# Nanobody swaps against a ferritin-like protein

The target is a ferritin-like domain-containing protein from a Marinimicrobia bacterium.

Target sequence: MSNTNAPTVYTAADATGDYRDMLLRLMTRQLYAETATAEVFGRSIGVAPTWREKHLAAEFALEEAQHSQILCNLLTDLGEDPENLIANRPPAASFWSVDLDN

Starting nanobody binder, numbered sequentially along the chain: QVQLVESGGGLVQAGGSLRLSCGASGTYIFLQIMGWYRQASGKQRELVASINPLGDTNYADSVKGRFTISRDNAKNTVYLQMNSLKPEDTAVYYCKALDLRSAGGASYWGQGTQVTVSS

The predicted pose of the binder on its target:
């Protein structure tokens, strides 16, 4: 029972139609970016030349993974399968704003 | 606040060398995709070289074998060593950081440094 004069706060599970589709696209793109970033930071641990750099890379990998988990929970509420989405993640150019290719 | 400051530009004869520096503050460069871009008068800005956190580099075809991107993480500084310079390399050179931690991959740019190669 909603009041037409008050803003309605919706959960991800309440989303329908065009709004739901837009939300899914945005959240999925963000999930792709954040999981890819976590992986790069994790791989950087092995090639970082000092313990300070290894420690920072590990700390930031965890932070990105935690942000990704929030997105996974929200996508699950929308009926998506985040593990499947991540497993089928497209090339980085499609979700990072990377203009480093010709 | 991320801030990038380029230096090392100037006037040089064809065949000469210059080394550009990009000092960063407000971020850790070893966690960013760092790039050098250039813009010649009346032209679009183009990528010259990039380096990612893993140390992988990429170069524009026009500069391969002549330019080298590198970094010094202790000084939080990225370099562009430019050898065998040609008049066609004349441009304003910009440093760019792509922040992999921000939603949507925010970019930060320096102010630019002029490189002029005389024939």
């Amino acid at each position: 029972m909603s009041n037409t004069n008050a803003p309605t706060v919706y959960t991800a599970a309440d989303a329908t139609g065009d709004y739901r589709d837009m939300l899914l696209r945005l959240m999925t793109r963000q999930l792709y970016a954040e999981t890819a970033t976590a992986e790069v930071f994790g791989r950087s641990i092995g090639v970082a030349p000092t313990w300070r750099e290894k420690h920072l890379a590990a700390e930031f990998a965890l932070e990105e993974a935690q942000h990704s988990q929030i997105l996974c929970n929200l996508l699950t509420d929308l009926g998506e399968d985040p593990e499947n989405l991540i497993a089928n993640r497209p090339p980085a150019a499609s979700f990072w704003s990377v203009d480093l290719d010709n | 606040q991320v801030q990038l400051v380029e230096s090392g530009g100037g006037l040089v004869q064809a065949g000469g060398s210059l080394r550009l520096s990009c000092g960063a503050s407000g971020t850790y460069i070893f966690l960013q995709i760092m790039g050098w871009y250039r813009q010649a008068s009346g032209k679009q800005r183009e990528l010259v070289a990039s380096i990612n956190p893993l140390g992988d580099t990429n170069y524009a075809d026009s500069v391969k074998g002549r330019f080298t991107i590198s970094r010094d993480n202790a000084k939080n500084t990225v370099y562009l060593q430019m050898n065998s310079l040609k008049p066609e390399d004349t441009a304003v050179y910009y440093c760019k950081a792509l922040d992999l931690r921000s939603a949507g991959g925010a970019s930060y740019w320096g102010q630019g440094t002029q490189v002029t190669v005389s024939s």

All structures and binding effects here are computed, and none has been measured experimentally.

## Phe30 to Lys and Leu98 to Ser

The binder's Phe30, in CDR1, packs against target Glu53 and Leu56, and its Leu98, in CDR3, against target Ser97 and Val98. Can you tell whether changing them to Lys and Ser compromises binding?

Prediction: Yes, binding is compromised. The variant has no reliable placement on the target, perhaps because two hydrophobic contacts are removed. The starting design stays.

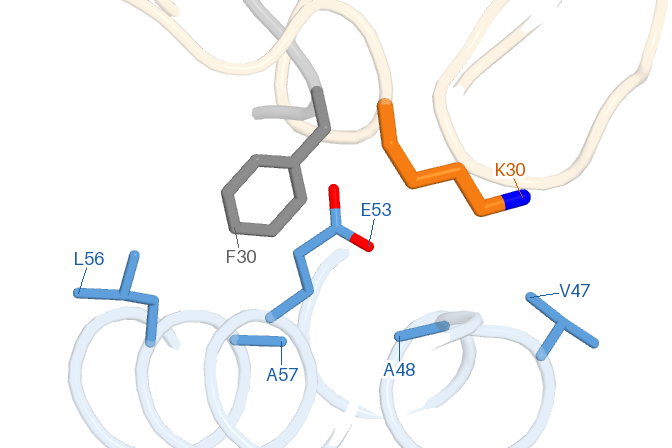
Phe30 to Lys near target Glu53 and Leu56, with the old side chain gray, the new one orange and target residues blue. Each close-up shows one of several predicted models, with close polar atoms joined by dashes; the text follows the consensus of the predictions, so the two can differ.

## Ala103 to Gly and Gly104 to Arg

In CDR3, Ala103 grazes target Gln30, and the backbone of Gly104 hydrogen-bonds to target Ser97. Do you think Gly103 and Arg104 push affinity up or down?

Prediction: Up. Gly103 brushes target Gln30, Ala33, Glu34 and Glu64, Arg104 makes no lasting contact, and binder Ser102 gains a backbone hydrogen bond to Gln30. Moving the flexible glycine may let the loop settle closer, though neither swap can be credited alone. Both carry forward.

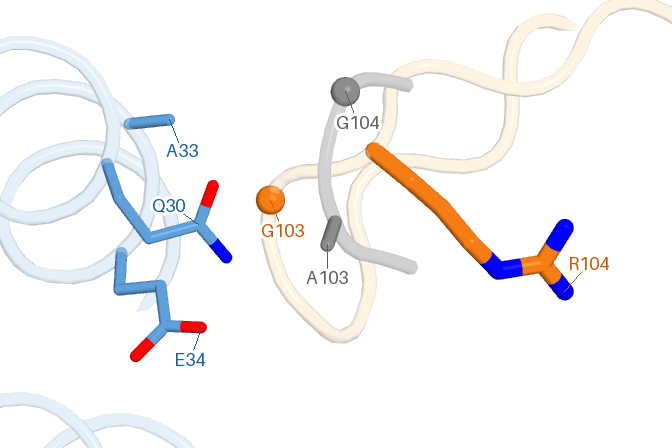
Ala103 to Gly and Gly104 to Arg, with target Gln30, Ala33 and Glu34.

## Lys96 to Arg and Gly105 to Arg

In CDR3, Lys96 lightly touches target Asp99, and Gly105 skims target Trp96 and Ser97. Is it correct that arginine at both positions outperforms the best design so far?

Prediction: Incorrect; it underperforms. Arg96 hydrogen-bonds to the backbone of target Asp99 and packs against target Leu100 and Asp101, while Arg105 grazes target Gln30. But the binder shifts, and its Tyr28 and Phe30 leave target Phe60 and Leu56, which may outweigh the gains. Both swaps are dropped.

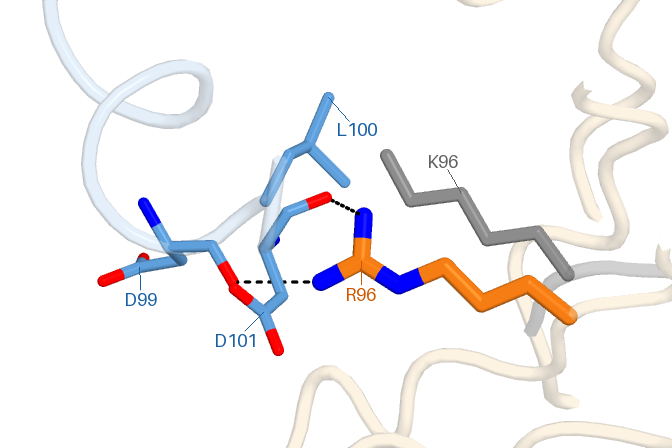
Lys96 to Arg, with target Asp99, Leu100 and Asp101.

## Leu100 to Ile

The binder's Leu100, in CDR3, packs against target Thr37, Phe41 and Trp96, and its backbone hydrogen-bonds to Thr37. Does the Ile variant hold the target more tightly?

Prediction: Seemingly not; its grip loosens. Isoleucine keeps those contacts, but binder Tyr28 and Phe30 lose target Phe60 and Leu56, and framework Asn73 loses its hydrogen bond to target Glu53. Branching nearer the backbone may alter how the binder sits. Leucine stays.

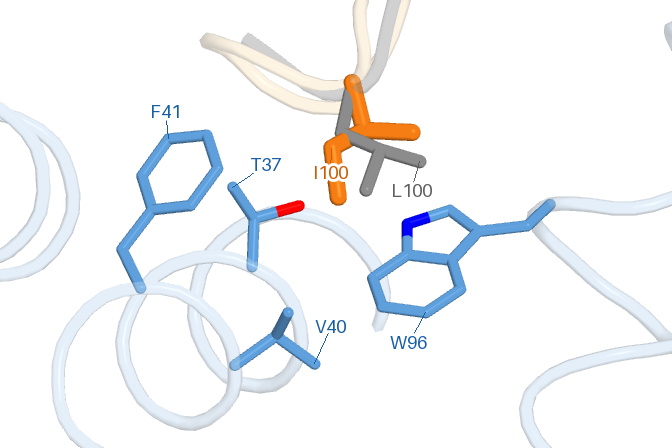
Leu100 to Ile, with target Thr37, Phe41 and Trp96.

## Leu100 to Pro

The same leucine meets target Thr37 through both side chain and backbone. Weaker or stronger: the binder with Pro100?

Prediction: Weaker. Proline still packs against target Phe41 and Trp96, but the Thr37 contacts vanish and the binder shifts. Its rigid ring and missing backbone NH probably suit this site poorly. Leucine stays.

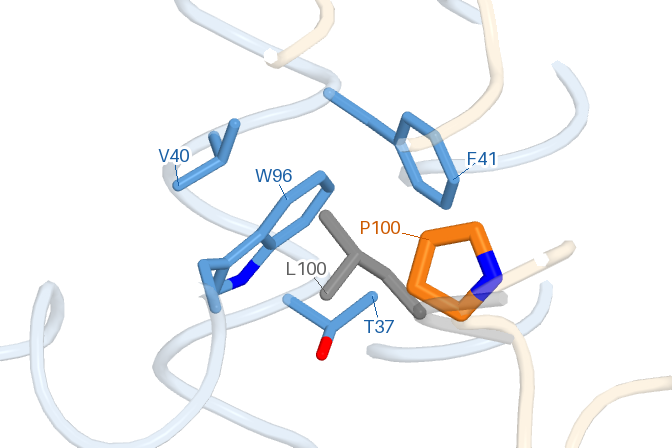
Leu100 to Pro, with target Thr37, Phe41 and Trp96.

## Tyr28 to Phe

Tyr28, in CDR1, lies against target Leu56 and Phe60. Can you tell whether Phe, which lacks only the hydroxyl, compromises binding?

Prediction: Yes, it does. The ring keeps Leu56 but trades Phe60 for target Arg52, and binder Arg101 loses its salt bridge to target Glu63. The hydroxyl may help orient the ring. Tyrosine stays.

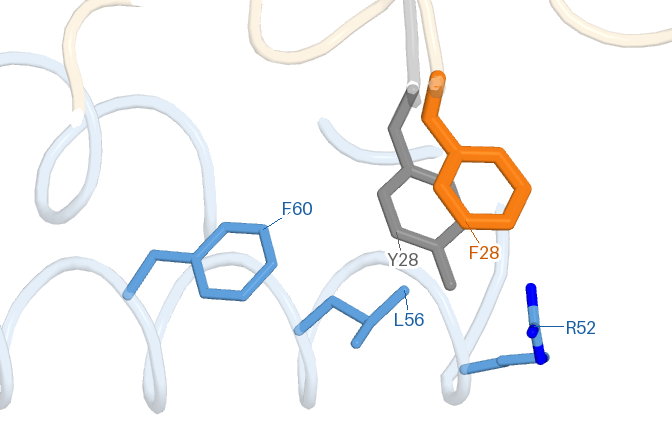
Tyr28 to Phe, with target Arg52, Leu56 and Phe60.

## Arg101 to Lys

Besides its salt bridge to Glu63, Arg101 in CDR3 packs against target Phe41 and Phe60. In your opinion, does Lys push affinity up or down?

Prediction: Down. Lysine keeps all these contacts, though binder Phe30, Asn73 and Leu98 each lose some packing. Arginine's flat guanidinium group may suit the aromatic surroundings better. Arginine stays.

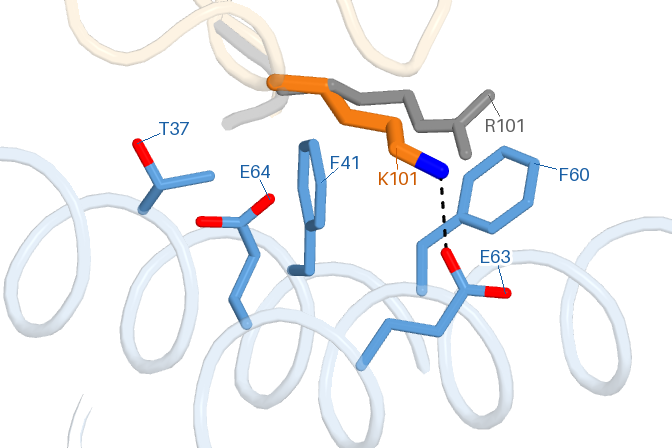
Arg101 to Lys, with target Phe41, Phe60 and Glu63.

## Ser102 to Asn

The backbone of Ser102, in CDR3, hydrogen-bonds to target Gln30 and Glu64. Is it correct that the Asn variant outperforms the best design so far?

Prediction: Correct; it outperforms that design. Asparagine keeps both bonds and adds one to target His67, probably because its amide reaches farther than serine's hydroxyl. Although binder Leu98 loses target Val98, Asn102 carries forward.

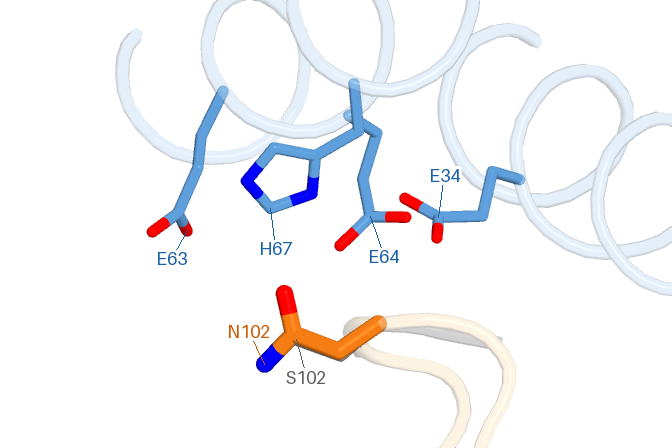
Ser102 to Asn, with target Glu63, Glu64 and His67.

## Tyr28 to Lys and Leu100 to Asn

Binder Tyr28 covers target Leu56 and Phe60, and binder Leu100 sits among target Thr37, Phe41 and Trp96. Does the variant with Lys28 and Asn100 hold on more tightly?

Prediction: Seemingly not; its hold slackens. The binder shifts, with Lys28 forming a salt bridge to target Glu53. Asn100 hydrogen-bonds to the backbone of target Phe95 and keeps only Trp96 of its old partners. The polar gains apparently cannot replace the lost packing, and neither swap is kept.

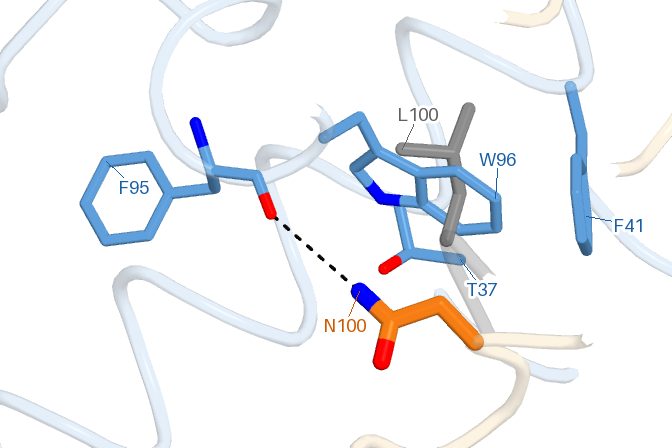
Leu100 to Asn, with target Thr37, Phe41, Phe95 and Trp96.

## Tyr28 to Leu and Gly103 to Ala

Binder Tyr28 rests on target Leu56 and Phe60, and the backbone of binder Gly103 now hydrogen-bonds to target Arg29. Weaker or stronger: the binder with Leu28 and Ala103?

Prediction: Much weaker. No dependable binding position emerges. Losing the aromatic ring, stiffening CDR3 or both could be responsible. Neither swap is kept.

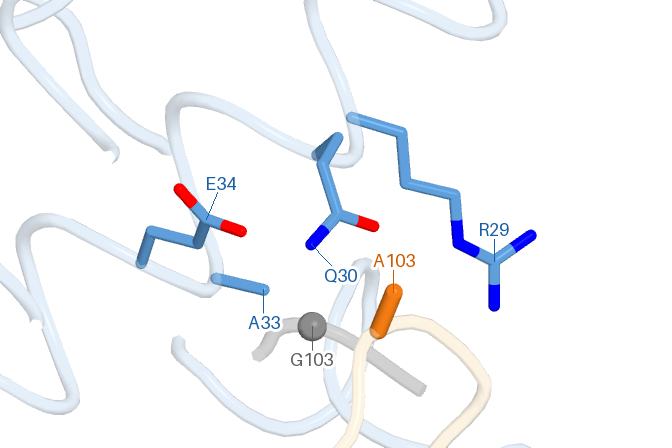
Gly103 to Ala, with target Arg29, Gln30, Ala33 and Glu34.

## Leu100 to Val

Binder Leu100 reaches target Thr37, Phe41 and Trp96. Can you tell whether the shorter Val compromises binding?

Prediction: Yes, severely. The binder shifts, and valine packs against target Phe95 and Trp96, losing Thr37 and Phe41. Hydrophobicity without leucine's shape seems insufficient. Leucine stays.

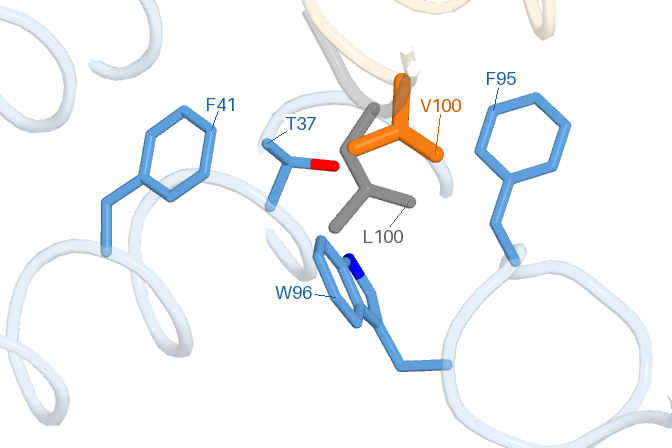
Leu100 to Val, with target Thr37, Phe41, Phe95 and Trp96.

## Phe30 to Asp

The ring of binder Phe30 lies on target Glu53 and Leu56. Would you expect Asp to push affinity up or down?

Prediction: Sharply down. Aspartate loses that packing and puts a negative charge beside Glu53, which also loses its hydrogen bond to binder Asn73. Repulsion probably compounds the loss of the ring. Phenylalanine stays.

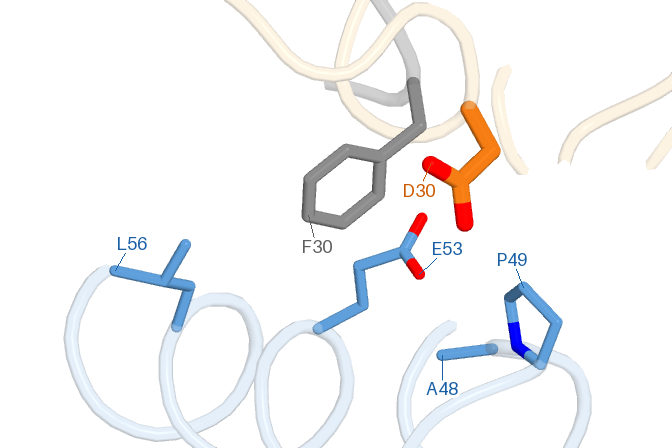
Phe30 to Asp, with target Glu53 and Leu56.

## Ser107 to Lys

Ser107, in CDR3, only grazes target Asp99. Is it correct that the Lys variant outperforms the best design so far?

Prediction: Incorrect; the two are about level. Lysine brushes target Ser97 and forms no salt bridge to Asp99, suggesting a peripheral position. Serine stays.

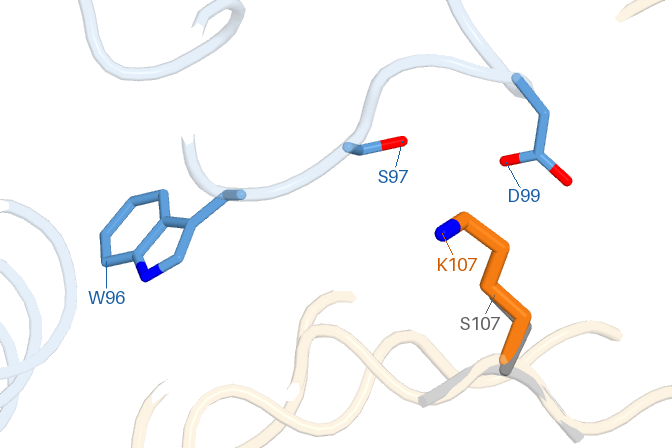
Ser107 to Lys, with target Trp96, Ser97 and Asp99.

## Pro53 to Leu and Leu100 to Phe

Pro53, in CDR2, packs against target Val40, and binder Leu100 against target Thr37, Phe41 and Trp96. Does the variant with Leu53 and Phe100 hold on more tightly?

Prediction: Seemingly not; its grip loosens greatly. Leu53 adds target Phe41 and Ser44, while Phe100 trades Phe41 for Val40. Binder Tyr28 and Phe30 lose target Phe60 and Leu56, so the combined bulk may pry CDR1 away. Both swaps are dropped.

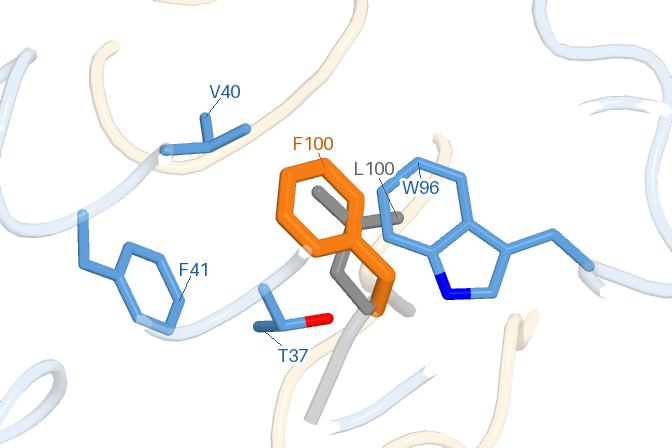
Leu100 to Phe, with target Thr37, Val40, Phe41 and Trp96.

## Phe30 to Tyr and Leu54 to Trp

Binder Phe30 contacts target Glu53 and Leu56, and Leu54, in CDR2, packs against target Arg43 and Ser44. Weaker or stronger: the binder with Tyr30 and Trp54?

Prediction: Far weaker. The variant cannot be placed with confidence, so no contacts explain the result, though either larger side chain might crowd the interface. Neither is kept.

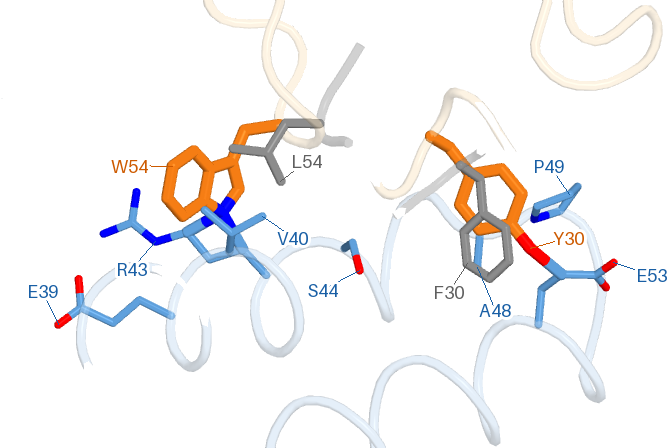
Phe30 to Tyr and Leu54 to Trp, with target Val40, Arg43, Ser44 and Glu53.

## Phe30 to Lys

This time binder Phe30, lying on target Glu53 and Leu56, changes alone. Can you tell whether Lys compromises binding?

Prediction: Yes, badly. No reliable pose appears, so in this design the swap is damaging without Ser98. A positive charge near Glu53 apparently cannot substitute for the ring. Phenylalanine stays.

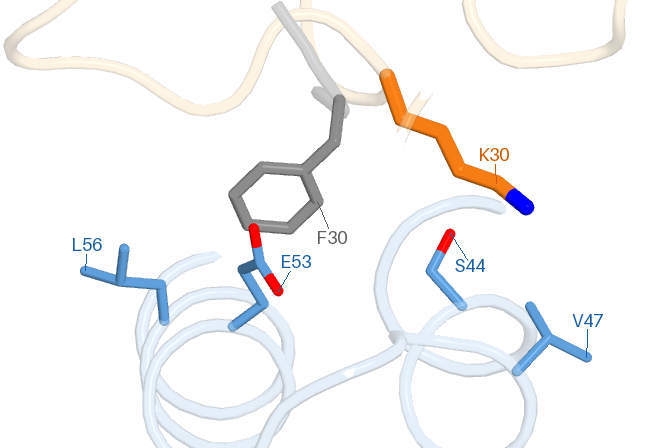
Phe30 to Lys, with target Ser44, Val47, Glu53 and Leu56.

## Gln32 to Asn

Gln32, in CDR1, makes no consistent contact with the target. In your view, does the shorter Asn push affinity up or down?

Prediction: Up. Asparagine makes no consistent contact either, so the contacts do not explain the gain; an effect on loop shape is only a guess. Asn32 carries forward.

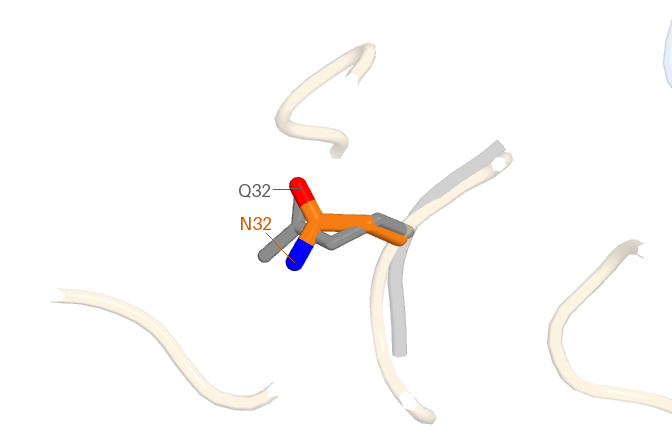
Gln32 to Asn, with no target residue close enough to be drawn.

## Leu100 to Val alongside Asn32

With Asn32 in place, binder Leu100 still contacts target Thr37, Phe41 and Trp96. Is it correct that the Val variant outperforms the best design so far?

Prediction: Incorrect; it falls far short. It has no trustworthy pose, again suggesting that valine fits this site poorly. Leucine stays.

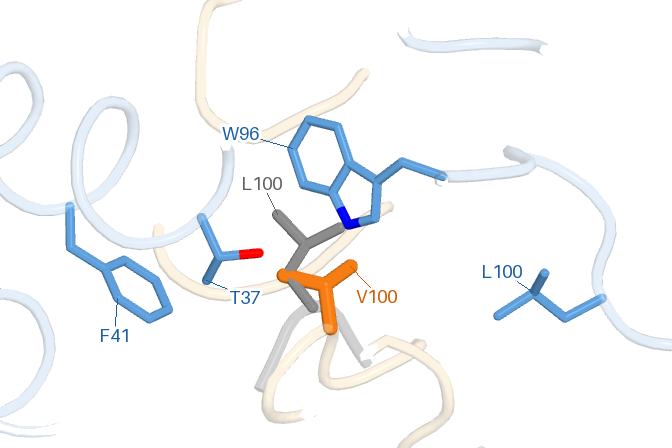
Leu100 to Val, with target Thr37, Phe41 and Trp96.

## Leu100 to Val and Asn102 to Tyr

Binder Leu100 sits among target Thr37, Phe41 and Trp96, while binder Asn102 hydrogen-bonds to target Gln30, Glu64 and His67. Does the variant with Val100 and Tyr102 hold on more tightly?

Prediction: Seemingly not; its grip is much looser. The binder shifts, and valine keeps only Trp96. Tyr102 retains the Gln30 bond, gains one to target Glu63 and packs against His67. Valine alone could account for the decline, leaving tyrosine's effect unknown. Neither swap is kept.

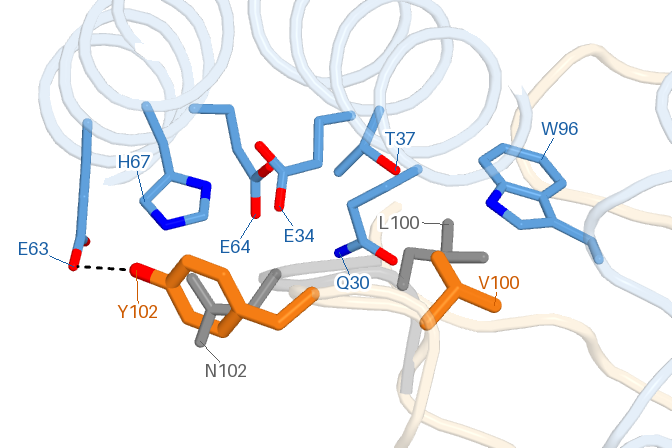
Leu100 to Val and Asn102 to Tyr, with target Thr37, Glu63, His67 and Trp96.

## The overall best design

The best design combines Gln32 to Asn, Ser102 to Asn, Ala103 to Gly and Gly104 to Arg. It is predicted to bind far better than the starting design, with moderate confidence in the modeled interface.

Final sequence: QVQLVESGGGLVQAGGSLRLSCGASGTYIFLNIMGWYRQASGKQRELVASINPLGDTNYADSVKGRFTISRDNAKNTVYLQMNSLKPEDTAVYYCKALDLRNGRGASYWGQGTQVTVSS

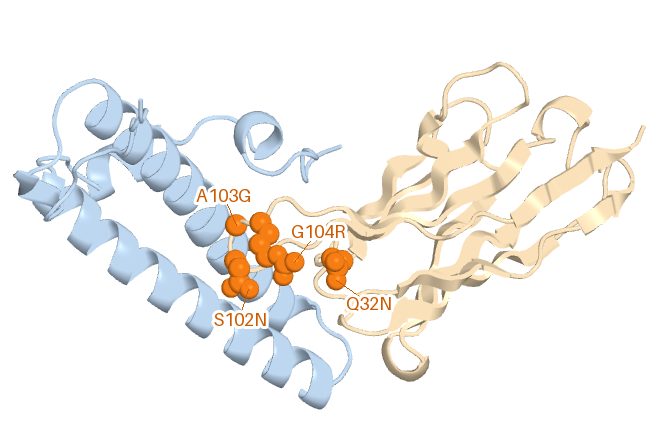
The whole final complex, with the target pale blue, the binder pale orange and side chains that differ from the start as orange spheres.

## What this target wants from a binder

The predictions favor closely fitted hydrophobic contacts on the target's helices. In the binder, that means leucine at 100 against target Thr37, Phe41 and Trp96, tyrosine at 28 against Leu56 and Phe60, and phenylalanine at 30 against Glu53 and Leu56. Binder Leu31, Pro53 and Leu54 extend this packing, and Asn73 hydrogen-bonds to target Glu53, though none of these is varied alone.

In CDR3, they favor arginine at 101 for target Phe41, Phe60 and Glu63, asparagine at 102 to reach target His67, and the Gly103 and Arg104 pair, with the glycine backbone bonded to target Arg29. Asparagine at binder position 32 is also favored, for reasons that remain unclear.

They disfavor either charge at binder position 30, and even conservative swaps at 28, 100 and 101. New contacts are best avoided when they come at the cost of CDR1 packing on target Leu56 and Phe60, a loss that recurs among variants predicted to bind more weakly.